Side-chain substitutions in a minibinder against an Enterobacterales resolvase/recombinase

The starting design was an 84-residue minibinder that laid its first two helices against a resolvase/recombinase from Enterobacterales, possibly a single domain of that protein. All structures and binding effects described here were computed, and none was measured.

Target sequence: MALLGYARVSTSQQKLDIQIASLKQAGVREDRIFTDKMTGKTDDREGLKKLLARAERDDTIICTKMDRLGRNTADMIKIVDNCYKKGIPLRFLDNHLSTEGIAESI

Starting binder sequence: NDDMARWFAIFFLIVEAEFKEFAENIEDDEELEREFEEYIEEAAYDMLEELEKEHGVPPDEEVVQRLIREGKKLLKKLMKKYRQ

Here is the predicted structure of the unmutated complex.
């Protein structure tokens, strides 16, 4: 079981550093934090691709906000659903939400 | 049934997560509620369009309207929770 982190910004390194600090404070090792700096096509999310390829059952993915994962609602649903089916919990620090609440809602 | 229930649960998780962002950027309560209702409607149609692509099942308008109605009920709870 490992904690993996994801951080993404469109422009600001300062905003990226803030997300990284939050992830470290939540217990994520720096070498397990994956980042993207640009938005757009799927090629712009190389950090997310590497994270999802590395994540295994019972690993936990931590982000500050959910909108860091997806470009739109459908994209976010697909990513969350895929992680849920693989048994990979997602946690969103700023919202105090996790996909563990989905199990209780079903 | 299980796939649909899971996608509904994910939808409402997303709605709650996105509401906090909207609330941080919109000070006026009436504007926040109006803008987020539009978001809920767009998100509901987007989700069901994606369900059609993934599973080949045409969206049922009654299902869409139920999803929107439940999302708007959640919005009222979120307004109370975050706009004290």
């Amino acid at each position: 079981m490992a904690l993996l982190g994801y951080a993404r910004v469109s422009t600001s390194q300062q905003k990226l550093d803030i997300q990284i600090a939050s992830l470290k404070q939540a217990g994520v090792r720096e070498d397990r934090i994956f980042t993207d700096k640009m938005t757009g096509k799927t090629d712009d999310r190389e950090g997310l691709k590497k994270l999802l390829a590395r994540a295994e059952r019972d690993d936990t993915i931590i982000c500050t906000k959910m909108d860091r994962l997806g470009r739109n609602t459908a994209d976010m649903i697909k990513i969350v659903d895929n992680c849920y089916k693989k048994g990979i919990p997602l946690r969103f620090l700023d919202n105090h939400l996790s996909t563990e609440g989905i199990a209780e809602s079903i | 049934n299980d796939d649909m229930a899971r996608w509904f649960a994910i939808f409402f998780l997303i709605v709650e997560a996105e509401f906090k962002e909207f609330a941080e950027n919109i000070e006026d309560d009436e504007e926040l509620e109006r803008e987020f209702e539009e978001y809920i409607e767009e998100a509901a149609y987007d989700m069901l369009e994606e369900l059609e692509k993934e599973h080949g099942v045409p969206p049922d308008e009654e299902v869409v309207q139920r999803l929107i109605r439940e999302g708007k009920k959640l919005l009222k709870k979120l307004m109370k929770k975050y706009r004290q």

On the binder's first helix, Ile10, Leu13, Ile14 and Ala17 covered a hydrophobic target surface that included Met66, Met76, Ile77, Val80 and Leu97. At one end, binder Arg6 and Trp7 met target Asp81, and at the other, binder Glu21 and Glu24 paired with target Lys65. The second helix ran along target Thr73, Ala74, Ile77 and Lys78. Each candidate was made from the baseline, the best design up to that point, and compared with it.

Tyrosine in place of Glu50, on the binder's second helix, was predicted to improve binding and entered the baseline. The glutamate had touched target Ala74 and formed a salt bridge with Lys78. The tyrosine lay against Ile77, Lys78 and Asp81 and hydrogen-bonded to Asp81, as binder His55 now did too, while binder Trp7 lost some packing. A ring that covered nonpolar surface and ended in a hydroxyl apparently outweighed the charge pair.

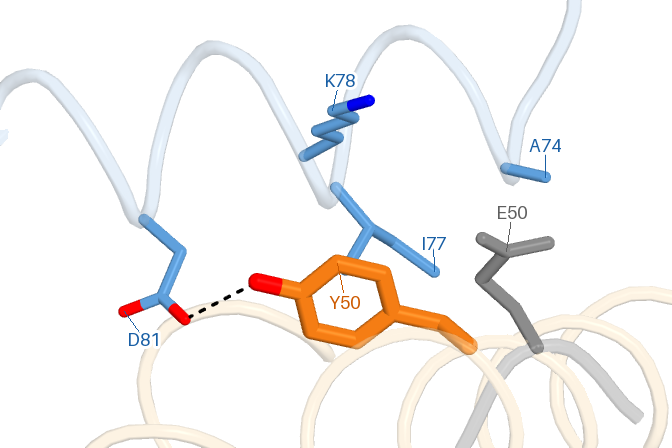
Tyrosine in place of binder Glu50 near target Ala74, Ile77, Lys78 and Asp81, with the old side chain gray, the new one orange and target residues blue. Dashes in these pictures mark polar contacts in a single prediction; the text goes by what most predictions agree on, which may be fewer bonds.

Tryptophan in place of Arg6, on the first helix, impaired predicted binding and was dropped. The arginine had formed a salt bridge with target Asp81 while touching Tyr84, Lys85 and Ile106. Tryptophan hydrogen-bonded to Asp81 and reached Ile102 and Ala103, but the salt bridge was gone, as was binder Trp7's bond to Asp81. The positive charge seemed useful even with target Lys85 close by.

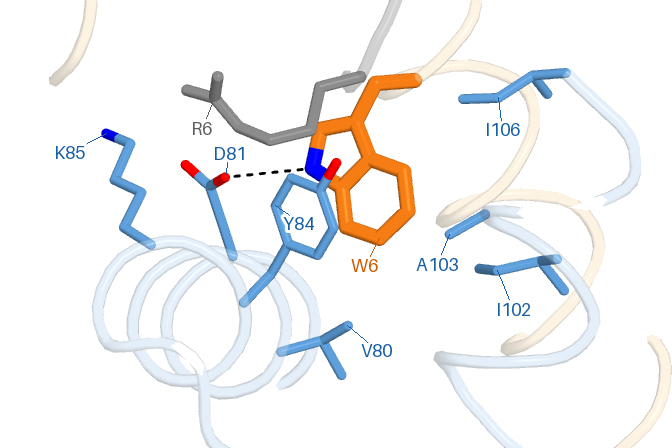
Tryptophan in place of binder Arg6, with target Asp81, Tyr84, Lys85, Ile102 and Ile106.

One candidate combined histidine in place of Trp7, arginine in place of Ile14 and asparagine in place of Asp46. It was predicted to impair binding severely and was discarded. The model could not place it reliably, so its contacts were unknown. Burying a charge where Ile14 had met target Met66, Met76 and Ile77 was a plausible cause, but the substitutions were not separated.

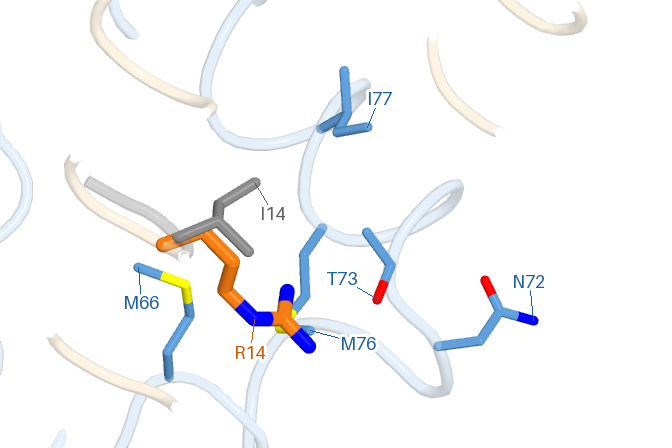
Arginine in place of binder Ile14, laid onto the baseline's pose beside target Met66, Thr73, Met76 and Ile77.

With histidine in place of Ile10, predicted binding fell sharply, and the baseline stood. The isoleucine had rested on target Val80 and Asp81. Histidine kept those contacts, reached Tyr84 and Ile102, and hydrogen-bonded to Asp81, but binder Tyr50 lost its packing on that aspartate and His55 lost its bond to it. A polar ring probably suited the spot over Val80 poorly and disturbed its neighbors.

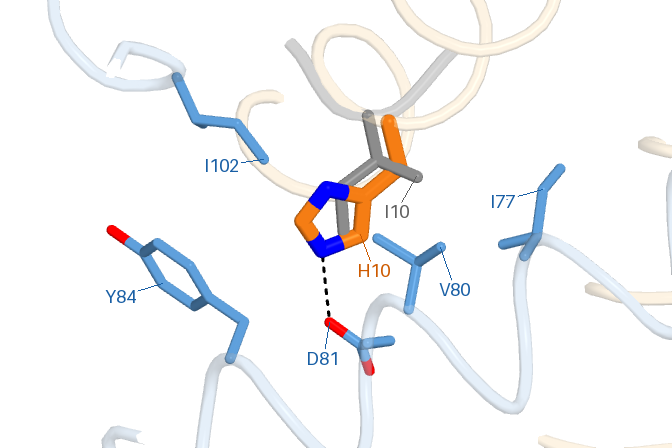
Histidine in place of binder Ile10, with target Val80, Asp81, Tyr84 and Ile102.

Glutamine in place of Trp7 was predicted to impair binding and was not kept. Both side chains hydrogen-bonded to target Asp81, so the contacts did not explain the difference. The large ring may have contributed bulk that glutamine lacked.

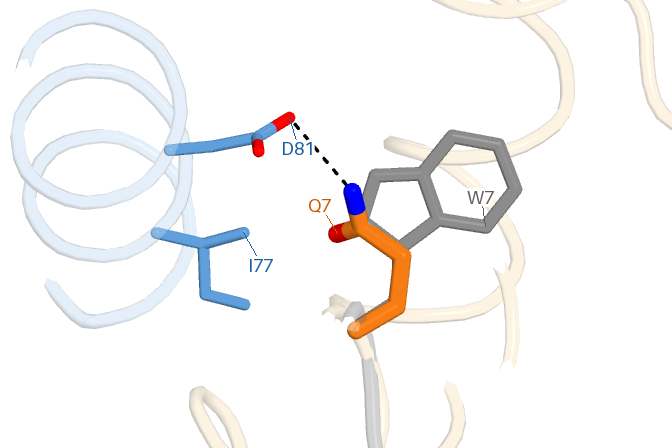
Glutamine in place of binder Trp7, with target Ile77 and Asp81.

Histidine in place of Ile14 also impaired modelled binding and was set aside. It stayed on target Met66 and Met76 but traded Ile77 for Thr73, to which it hydrogen-bonded. Meanwhile, the bonds from binder Tyr39 to Thr73 and from binder Tyr50 to Asp81 disappeared. The new polar contact apparently did not repay the loss of a snug aliphatic fit.

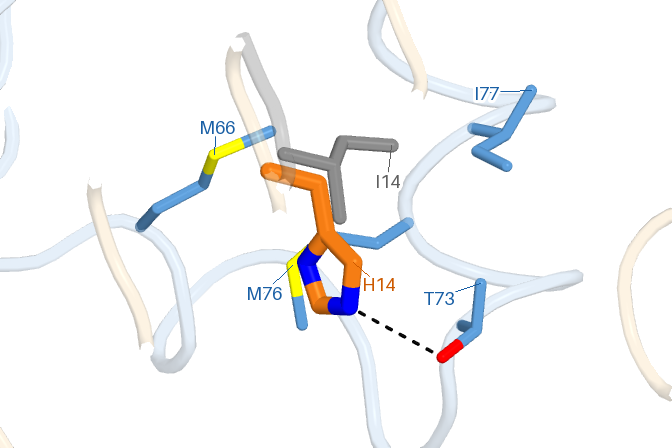
Histidine in place of binder Ile14, with target Met66, Thr73, Met76 and Ile77.

Phenylalanine in place of Ile14 was predicted to impair binding greatly, so isoleucine stayed. This ring likewise left target Ile77 for Thr73, and binder Tyr50 and His55 each lost a contact with Asp81. Since a nonpolar ring fared badly too, the site seemed to select for size and shape as well as hydrophobicity.

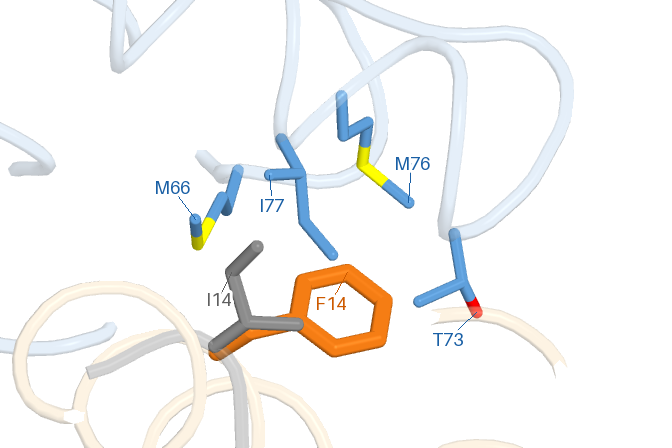
Phenylalanine in place of binder Ile14, with target Met66, Thr73, Met76 and Ile77.

Phenylalanine in place of Leu13 improved predicted binding and was carried forward. The leucine had touched target Met66, Leu97, Ser98 and Thr99. Phenylalanine kept all but Met66 and extended to Phe92 and Ile102, while binder Glu18 came against Met66. This hydrophobic patch along the target's strands appeared to have room for an aromatic ring.

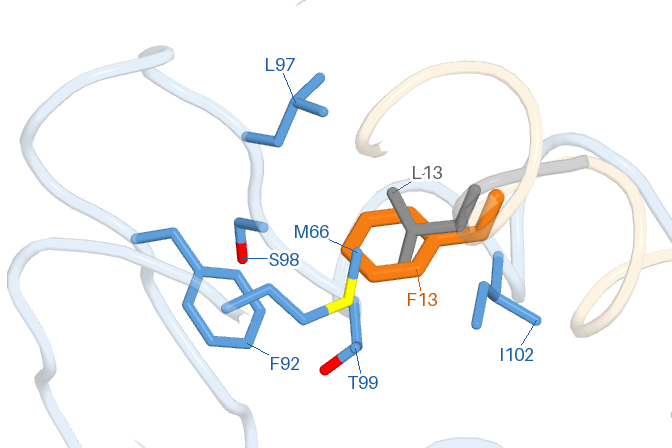
Phenylalanine in place of binder Leu13, with target Met66, Phe92, Leu97, Thr99 and Ile102.

Aspartate in place of Ala9, asparagine in place of Ala43 and glutamate in place of Tyr50 together impaired predicted binding heavily, and none was retained. Asp9 set a charge against target Ile102 and Ile106, and Asn43 gained a hydrogen bond to target Thr73. Glu50 recovered its salt bridge with target Lys78 but gave up the tyrosine's hold on Ile77 and Asp81. Reversing the earlier gain probably contributed, although the blame could not be apportioned.

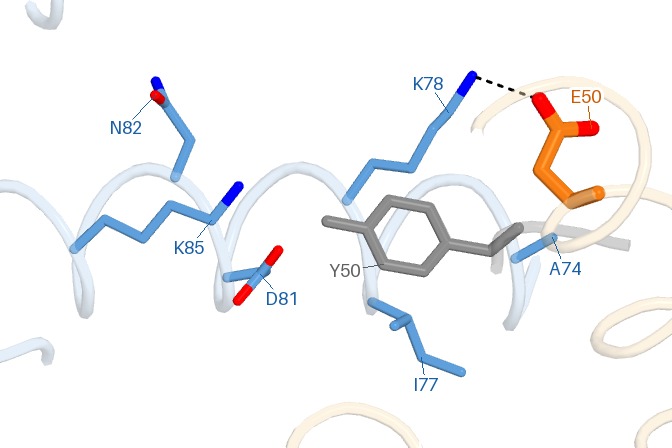
Glutamate in place of binder Tyr50, with target Ala74, Ile77, Lys78 and Asp81.

Methionine in place of Leu51, on the second helix, was predicted to improve binding and joined the baseline. Neither residue touched the target consistently, and the only change at the interface was that binder Ile14 lost contact with target Met66. The contacts did not account for the gain, which may have come from packing within the binder.

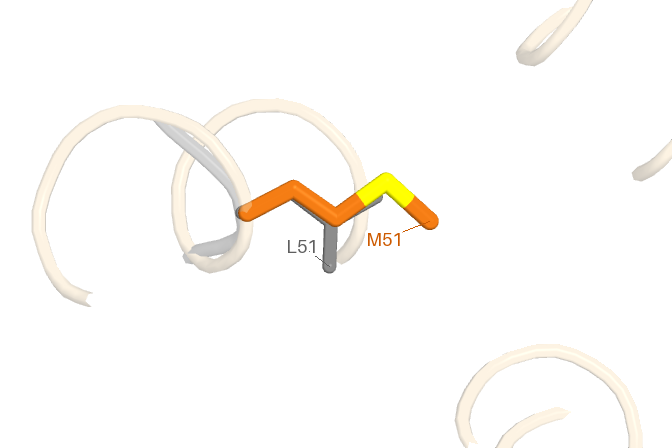
Methionine in place of binder Leu51, with no target residue near enough to be drawn.

Phenylalanine in place of Lys20 left predicted binding about the same and was not adopted. The lysine had touched target Asn95 and hydrogen-bonded to its backbone, whereas the ring lay on Asn95 and Leu97. The added nonpolar contact may simply have balanced the lost bond.

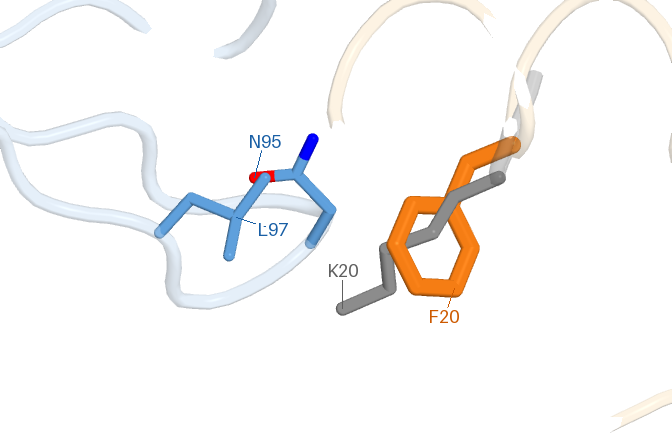
Phenylalanine in place of binder Lys20, with target Asn95 and Leu97.

Glycine in place of Ala9 made no appreciable difference to modelled binding, so alanine remained. Its methyl group had rested on target Ile106, while glycine only grazed Ile102 and Ile106. That peripheral contact seemed to be worth little.

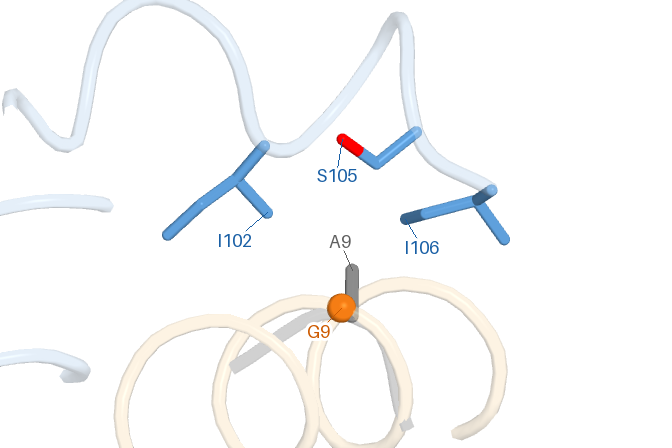
Glycine in place of binder Ala9, with target Ile102, Ser105 and Ile106.

A candidate with phenylalanine in place of Trp7, methionine in place of Glu18 and phenylalanine in place of Lys20 was predicted to improve binding and became the baseline. Phe7 gave up the hydrogen bond to target Asp81 and only brushed it. Met18 reached target Met76 as well as Met66, and Phe20 again covered Asn95 and Leu97. Binder Phe13 gained contact with Met66, and binder Glu21 exchanged its salt bridge with target Lys65 for a bond to the Met66 backbone. Replacing a charge beside the target's methionines was chemically sensible, but no substitution could be credited alone, and Phe20 by itself had been neutral.

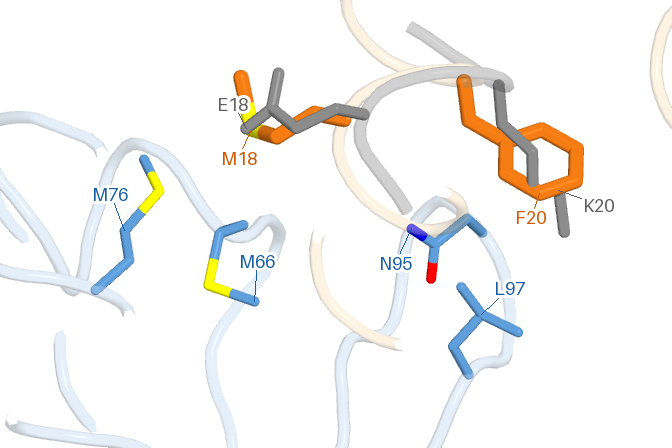
Phenylalanine in place of binder Lys20 and methionine in place of Glu18, with target Met66, Met76, Asn95 and Leu97.

On this baseline, glycine in place of Ala9 again left predicted binding essentially unchanged and was not kept. The alanine now only skimmed target Ile102 and Ser105, so there was presumably little to lose. Glycine still grazed Ile102.

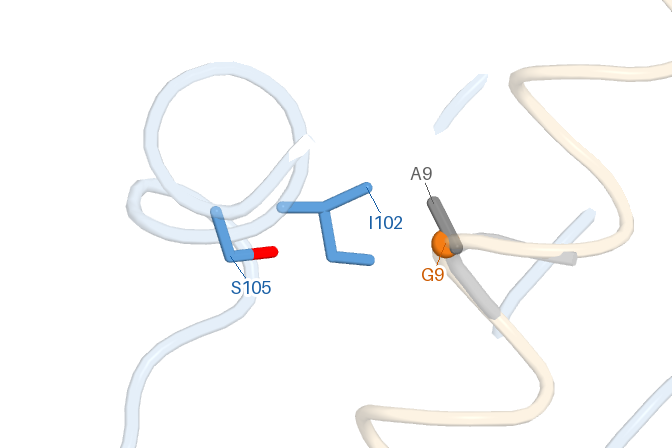
Glycine in place of binder Ala9, with target Ile102 and Ser105.

Predicted binding was badly impaired by aspartate in place of Ala17, lysine in place of Glu21 and glycine in place of Glu54, and the baseline was retained. Asp17 hydrogen-bonded to target Asn95 but put a charge against Met66. Lys21 formed a salt bridge with target Asp67, losing the glutamate's bonds to the Met66 and Asp67 backbone. Gly54 abandoned the salt bridge with target Lys78. Any of these changes could have contributed.

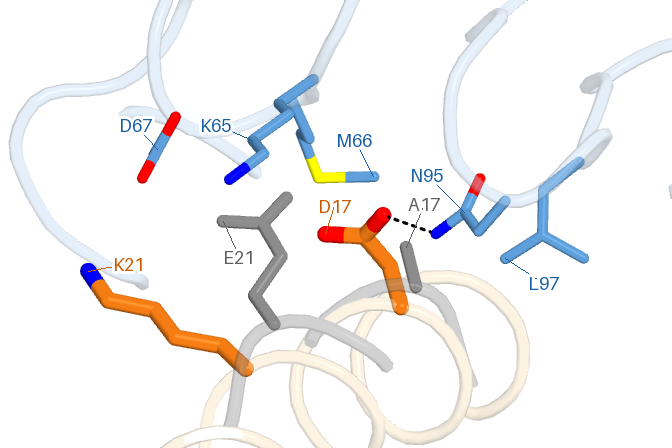
Lysine in place of binder Glu21 and aspartate in place of Ala17, with target Lys65, Met66, Asp67 and Asn95.

Arginine in place of Ile10 was predicted to impair binding strongly and was discarded. It formed a salt bridge with target Asp81 and touched Tyr84, but left Val80, and binder Phe13 lost target Ile102. As with histidine, a polar link to Asp81 seemed a poor exchange for the compact hydrophobic side chain.

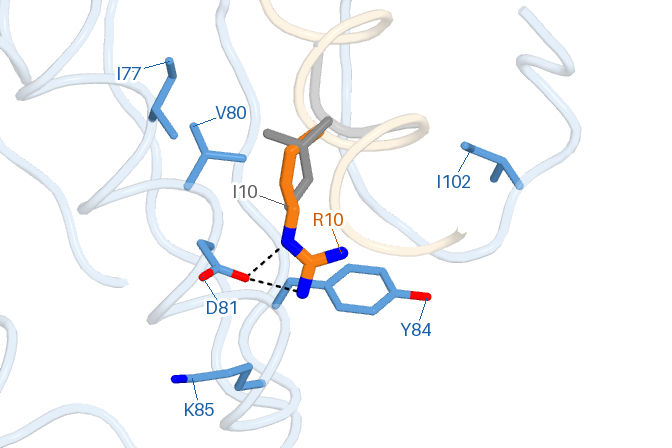
Arginine in place of binder Ile10, with target Val80, Asp81, Tyr84 and Ile102.

Glutamine in place of His55 had little effect on predicted binding, and histidine stayed. The hydrogen bond to target Asp81 vanished, along with binder Glu54's salt bridge to target Lys78, suggesting that these polar contacts at the edge mattered little here.

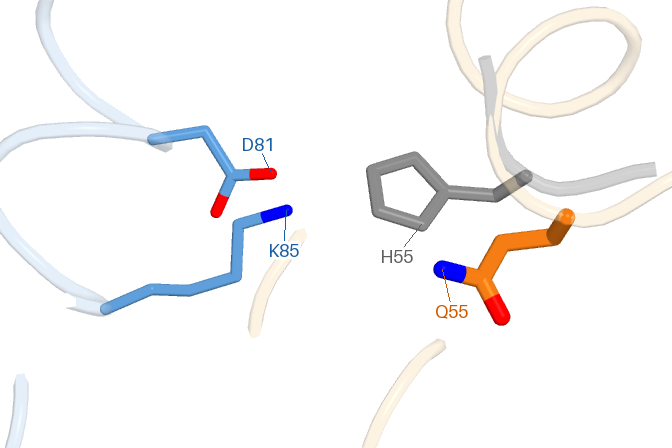
Glutamine in place of binder His55, with target Asp81 and Lys85.

The best design carried Phe7, Phe13, Met18, Phe20, Tyr50 and Met51. It was predicted to bind far better than the starting design, and its interface was modelled with confidence.

Final binder sequence: NDDMARFFAIFFFIVEAMFFEFAENIEDDEELEREFEEYIEEAAYDMLEYMEKEHGVPPDEEVVQRLIREGKKLLKKLMKKYRQ

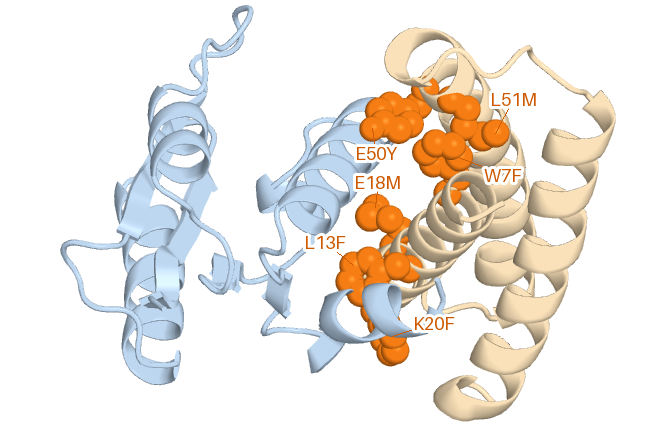
The whole final complex, with the target pale blue, the binder pale orange and side chains that differ from the start as orange spheres.

The predictions favored a closely fitted hydrophobic center on the binder's first helix. Isoleucine suited position 10, over target Val80, and position 14, over Met76 and Ile77, while phenylalanine suited position 13, against Phe92, Leu97 and Ile102. Around that center they favored binder Arg6 paired with target Asp81, and binder Tyr50 lying on Ile77 and Lys78 with a hydrogen bond to Asp81. Methionine was preferred at binder position 51 for reasons the contacts did not reveal. Phe7, Met18 and Phe20 were favored only as a set, and glycine at position 9 or glutamine at 55 made little difference.

The substitutions to avoid, by the same predictions, were polar or charged residues at binder position 10, rings at 14, tryptophan at 6 and glutamine at 7. Charges at 9, 14 and 17, against the target's nonpolar side chains, were suspect, though tried only in combinations. A new hydrogen bond or salt bridge did not make up for a poorer fit in the hydrophobic center.